# Designing a minibinder for the ACT domain of aspartokinase

The edge of a protein strand poses a particular chemical problem. Its backbone offers hydrogen bonds, but a partner that pairs with it must also accommodate the surrounding side chains, some oily and some charged. The target here, the ACT domain of Mycobacterium tuberculosis aspartokinase, presents such an edge alongside helices.

Target sequence: LIGAGMRSHPGVTATFCEALAAVGVNIELISTSEIRISVLCRDTELDKAVVALHEAFGLGGDEEATVYAGTGR

Starting binder, 93 residues: GKRAAMINLIEANGNLIIVASEGNHFTIYILNEGIVIDVDVDSNSPEEVAKAIIKALEEKGYRGVEVEVERYVDEDDPDYYIYEVTIYLPPSQ

In silico complex, binder last:
Amino acid sequence: LIGAGMRSHPGVTATFCEALAAVGVNIELISTSEIRISVLCRDTELDKAVVALHEAFGLGGDEEATVYAGTGR
Amino acid sequence: GKRAAMINLIEANGNLIIVASEGNHFTIYILNEGIVIDVDVDSNSPEEVAKAIIKALEEKGYRGVEVEVERYVDEDDPDYYIYEVTIYLPPSQ
């Protein structure tokens, strides 16, 4: 992911895409920069998408739930 | 609702932030702090959207906030706008 954006969080782009794919949210990539990824989804899927992302990136007491979603074991 | 929603995942000075937008309703998740902010903006102006987001972040104690907003027309509904949001936070928090 060198030079793919999100400089200080390696693997963020991959985690973002994987979390949304795991819950079946269809996205259209709109743009990226070194600090931002912007995508479209259907409005009816927004809540599901945000829950998945919060779990995948959550830093508070949700670390174990994120591990379940992201481990792929 | 068959309209588009936008999800912006933003890195700002060590913070990982999600700005989810559906029409003129914005939800800001500051993931590393567990902060959630809901903002309704009574304007389609990108400048007014940016100002409202800045104000909401300032009310949570962030300082020196800059926000860039780009407005897009939903291809399936030309009277409906979607917003690309970038948030900048200064190095000294």

All structures and outcomes here are computed predictions, untested by experiment.

The binder's first strand pairs with the target's backbone at Ile35, Ile37, Val39 and Cys41. Nonpolar binder side chains meet the target's Phe16, Leu46, Leu53 and Phe57. Each trial edits the parent, meaning the best design so far.

Trial 1. Leucine in place of the binder's Met6, tyrosine in place of Ile10 and glycine in place of Glu11 give a far poorer predicted binder. In the parent, Met6 rests against target Ile30 and Leu40, while Glu11 hydrogen-bonds to target Arg7, Ser8 and His9. The variant cannot be placed reliably on the target, so there are no new contacts to compare. Glycine may loosen the pairing strand, but the three edits cannot be separated.

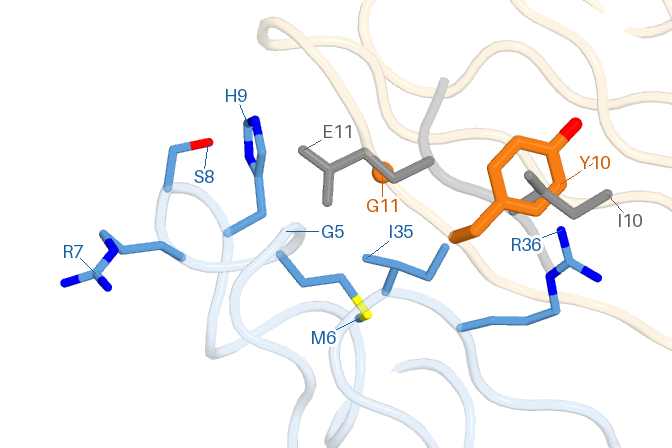
Glycine in place of Glu11 and tyrosine in place of Ile10, with old side chains gray, new ones orange and target residues, including Ser8, His9 and Ile35, blue. Here and below, any dashes link polar atoms that lie close in one sampled model; the text counts only contacts that most of the models share.

Trial 2. With histidine in place of Ala4 and arginine in place of Glu22, the design is a slightly better predicted binder. Glu22 holds a negative charge near target Asp43, whereas arginine forms salt bridges with target Asp43 and Asp47. His4 keeps alanine's contact with target Leu40, reaches Arg42 and hydrogen-bonds to Glu28. Turning repulsion into attraction is a plausible source of the gain, though either edit could contribute. Both are carried forward.

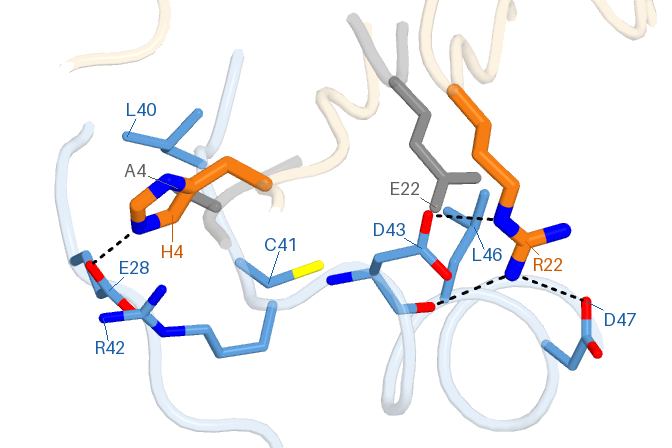
Arginine in place of Glu22 and histidine in place of Ala4, with target Glu28, Arg42, Asp43 and Asp47.

Trial 3. Aspartate in place of Leu9, on the first strand, makes a poorer predicted binder. Leucine touches the target's Met6 and Phe16. Aspartate retains the Phe16 contact and the backbone bond to target Ile37, but no longer reaches Met6. The likely cost is putting a charge in oily surroundings that cannot replace the water it gives up.

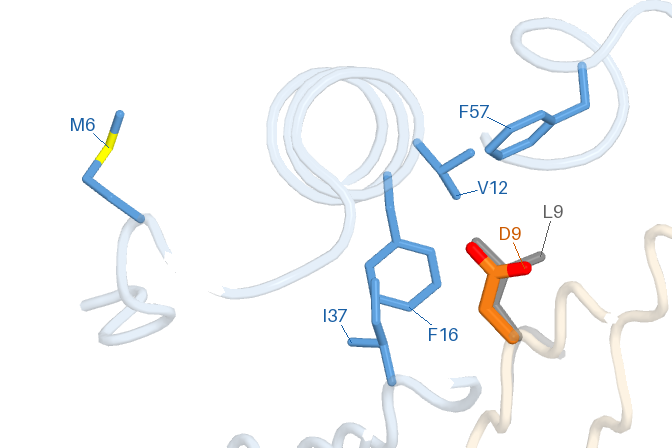
Aspartate in place of Leu9, with target Met6, Val12, Phe16 and Phe57.

Trial 4. Glycine in place of Ile7 and asparagine in place of Glu11 leave predicted binding about the same, and the parent stays. Position 7 loses its packing against target Val39, Leu46 and Leu53, and position 11 no longer touches target Met6 or His9. Both keep their backbone hydrogen bonds. Strand pairing may be enough here, but the contacts do not explain why so much lost packing costs so little.

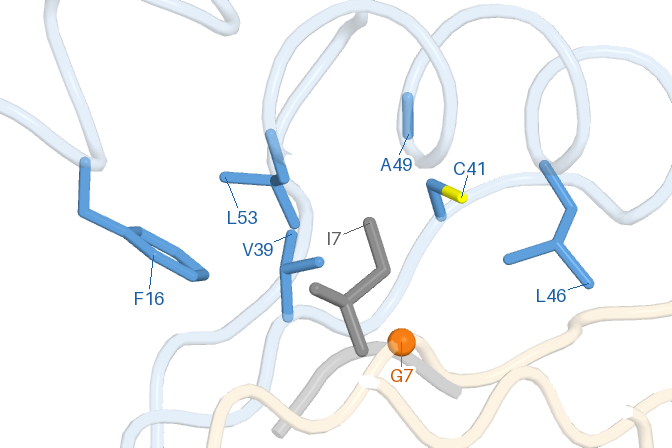
Glycine in place of Ile7, with target Val39, Leu46 and Leu53.

Trial 5. A design with alanine in place of His4, aspartate in place of Arg22 and tyrosine in place of Gly34 is a poorer predicted binder. Alanine gives up the hydrogen bond to target Glu28, and Asp22 trades the salt bridges for a negative charge beside target Asp43. Tyr34 finds new contacts at target Gly58 and Leu59 without rescuing the combination. Renewed repulsion is a reasonable suspect.

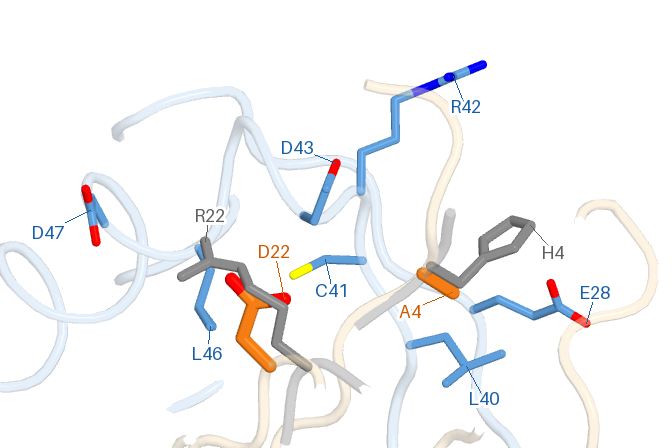
Aspartate in place of Arg22 and alanine in place of His4, with target Glu28, Asp43 and Asp47.

Trial 6. Tryptophan in place of Ala5, together with glutamate in place of Pro78, yields a much poorer predicted binder. Ala5 sits against target Leu46 and pairs with the backbone of Cys41. Tryptophan keeps both contacts and adds target Val25 and Thr44, but the binder's Arg3 loses its backbone bond and salt bridge to target Asp43. Loop position 78 has no lasting target contact either way. The large ring probably disturbs the start of the strand, although the proline's loss could also affect the fold.

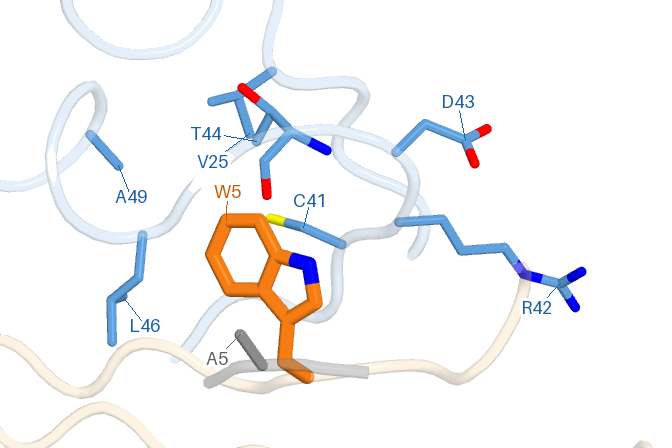
Tryptophan in place of Ala5, with target Val25, Cys41, Thr44 and Leu46.

Trial 7. Tryptophan in place of Val85 produces a comparable predicted binder and is not kept. Either side chain at this sixth-strand position only grazes target Arg36, which may be why the extra bulk matters so little.

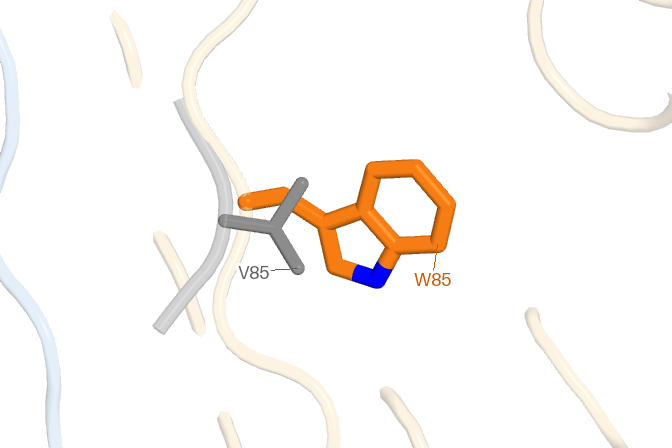
Tryptophan in place of Val85, with no target residue near enough to draw.

Trial 8. Histidine in place of Ala5, tyrosine in place of the binder's Met6 and tryptophan in place of Val85 make a far poorer predicted binder. His5 adds contact with target Asp43, while Tyr6 covers the same target residues as methionine, Ser38 through Leu40. Nearby, the binder's His4 loses its hydrogen bond to target Glu28, and Ile7 its packing against target Val39. Trp85 makes no lasting contact and is neutral alone, so suspicion falls on the larger residues at positions 5 and 6.

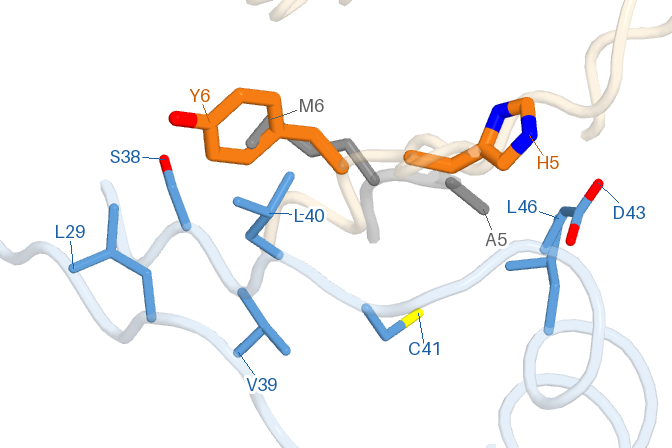
Histidine in place of Ala5 and tyrosine in place of the binder's Met6, with target Ser38, Leu40, Asp43 and Leu46.

Trial 9. With methionine in place of Glu11, aspartate in place of Ala12 and proline in place of Ser92, the design is a better predicted binder. Met11 preserves the backbone bond to target Ile35 and the contacts with target Met6 and His9, and also reaches Val12. Asp12 touches target Ile35, where alanine has no steady contact, while position 92 stays off the interface. A flexible nonpolar chain may suit the patch around position 11, but no edit is tested alone. All three pass into the new parent.

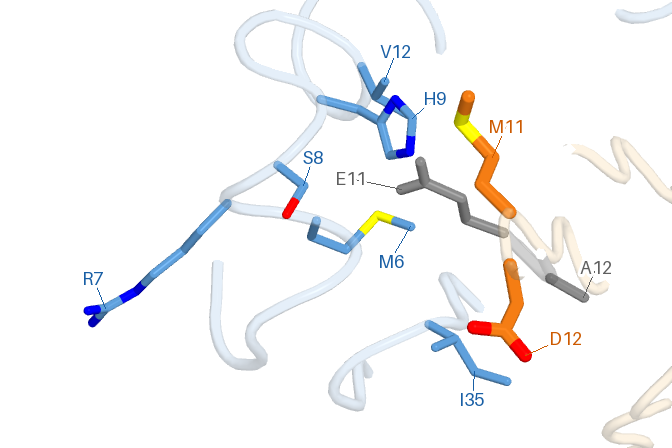
Methionine in place of Glu11 and aspartate in place of Ala12, with target Met6, His9, Val12 and Ile35.

Trial 10. Leucine in place of Ile18 gives a slightly better predicted binder and is carried forward. Both isomers reach from the second strand to target Leu53. Elsewhere, the binder's Asn8 gains contact with target Arg36, and Glu84 moves its hydrogen bond from target Ser31 to Ser38. Different branching may ease the fit, though the contacts offer no clear cause.

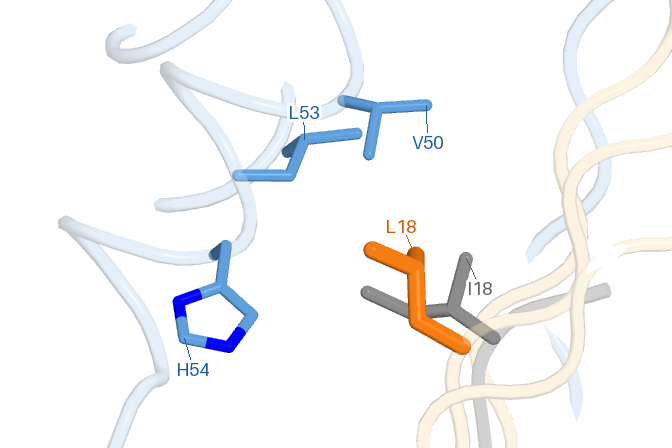
Leucine in place of Ile18, with target Val50, Leu53 and His54.

Trial 11. Valine in place of Ala20 and tryptophan in place of Asp76 result in a poorer predicted binder. Valine adds target Val50 to alanine's contact with Leu46. Trp76 lies against target Glu28 and Arg42, giving up aspartate's salt bridge to Arg42, and the binder's Lys2 and His4 lose hydrogen bonds in the same area. The new packing may not repay these polar losses, or valine may crowd the helix.

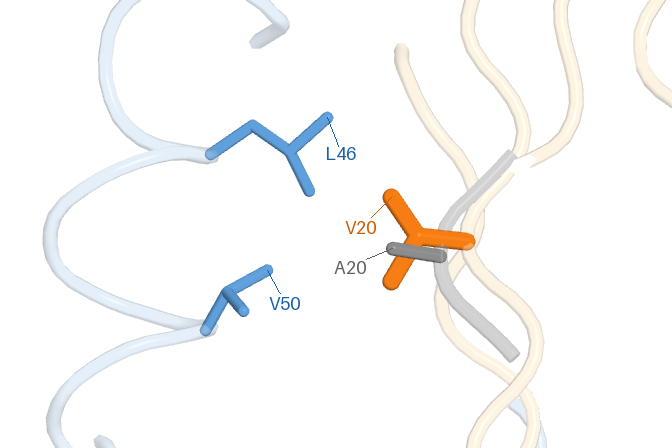
Valine in place of Ala20, with target Leu46 and Val50.

Trial 12. Combining arginine in place of His4, tryptophan in place of Ile7 and phenylalanine in place of Asp12 makes a much poorer predicted binder. Arg4 forms a salt bridge with target Glu28 but drops histidine's contacts with Cys41 and Arg42. Phe12, like aspartate, touches target Ile35. Trp7 newly reaches target Phe16, Ala49 and Val50, while its neighbors Ala5 and Leu9 lose contact with target Leu46 and Phe57, respectively. The ring may wedge the surfaces apart, though the other edits could share the blame.

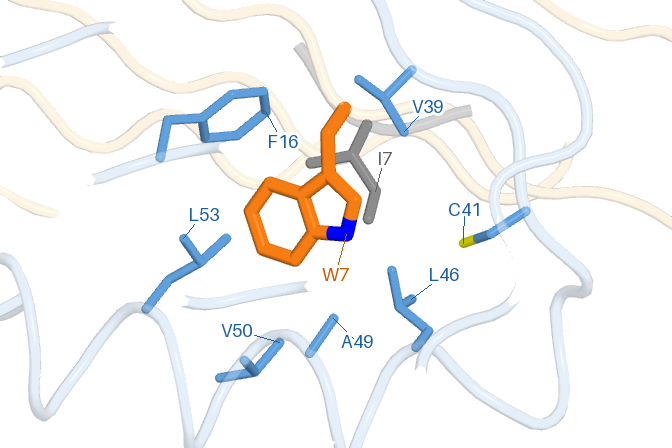
Tryptophan in place of Ile7, with target Phe16, Leu46, Ala49, Val50 and Leu53.

Trial 13. Alanine in place of His4 leaves predicted binding essentially unchanged, so the parent keeps histidine. The hydrogen bonds from position 4 to target Glu28 and Arg42 disappear, while the binder's Gly1 and Arg3 gain backbone hydrogen bonds that may compensate. Although the parent differs, this suggests that position 22 matters more than position 4 in trials 2 and 5.

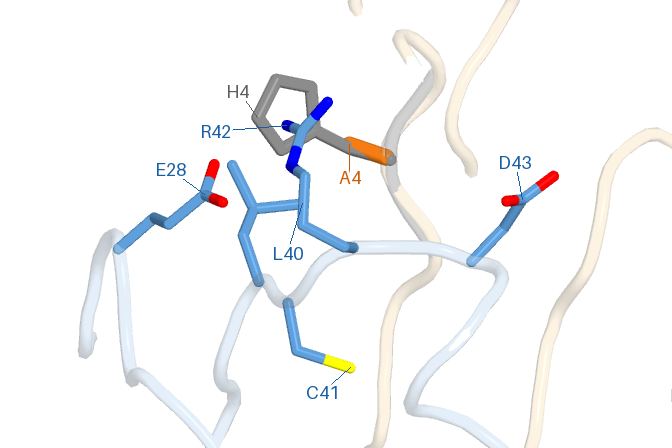
Alanine in place of His4, with target Glu28, Leu40 and Arg42.

Trial 14. Lysine in place of Glu33, valine in place of the binder's Ile35 and aspartate in place of Asn44 give an about equally good predicted binder. None of these positions holds a steady target contact before or after, which fits the lack of change. The parent stays.

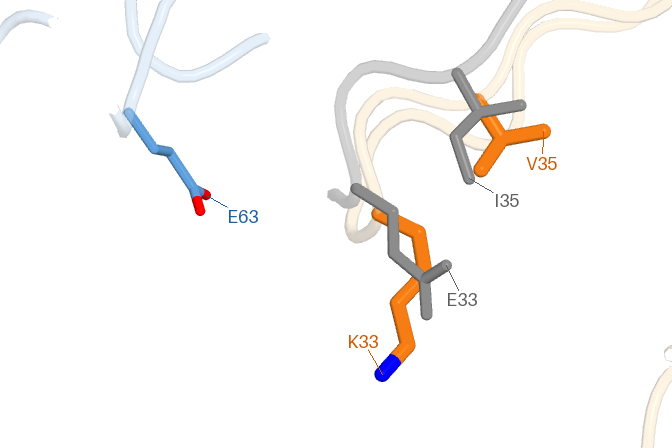
Lysine in place of Glu33 and valine in place of the binder's Ile35, with target Glu63.

The best design overall comes from trial 10 and also carries the edits of trials 2 and 9. It is a far better predicted binder than the start, with a confidently modelled interface.

Final sequence: GKRHAMINLIMDNGNLILVASRGNHFTIYILNEGIVIDVDVDSNSPEEVAKAIIKALEEKGYRGVEVEVERYVDEDDPDYYIYEVTIYLPPPQ

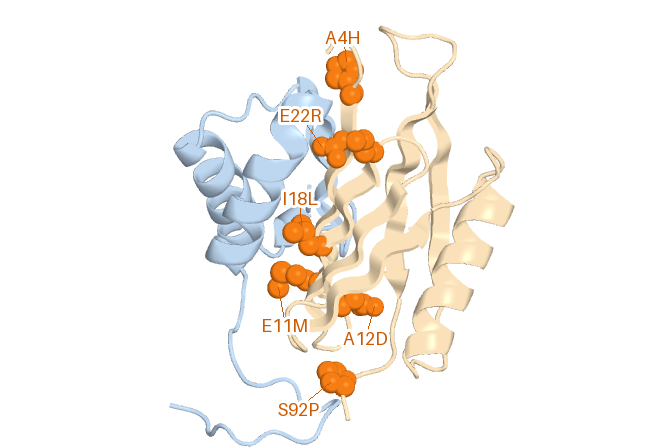
The final complex, with the target pale blue, the binder pale orange and side chains that differ from the start as orange spheres.

What does this target want from a binder? The predictions favor a strand whose positions 5, 7, 9 and 11 pair with the target's backbone. They favor small alanine at 5, nonpolar leucine at 9 and, as a combination, methionine at 11 with aspartate at 12 and proline at 92. Isoleucine fits at 7, though a variant with glycine does about as well. Beside this strand, the favored design sets leucine at 18 against target Leu53, alanine at 20 against target Leu46, arginine at 22 near target Asp43 and Asp47, and aspartate at 76 near target Arg42. Histidine at 4 appears optional.

The predictions disfavor aspartate at 9 and, on the evidence of combined edits, an acid at 22 or bulky rings at 5 and 7. Those rings touch more of the target, but every design carrying one is a far poorer predicted binder.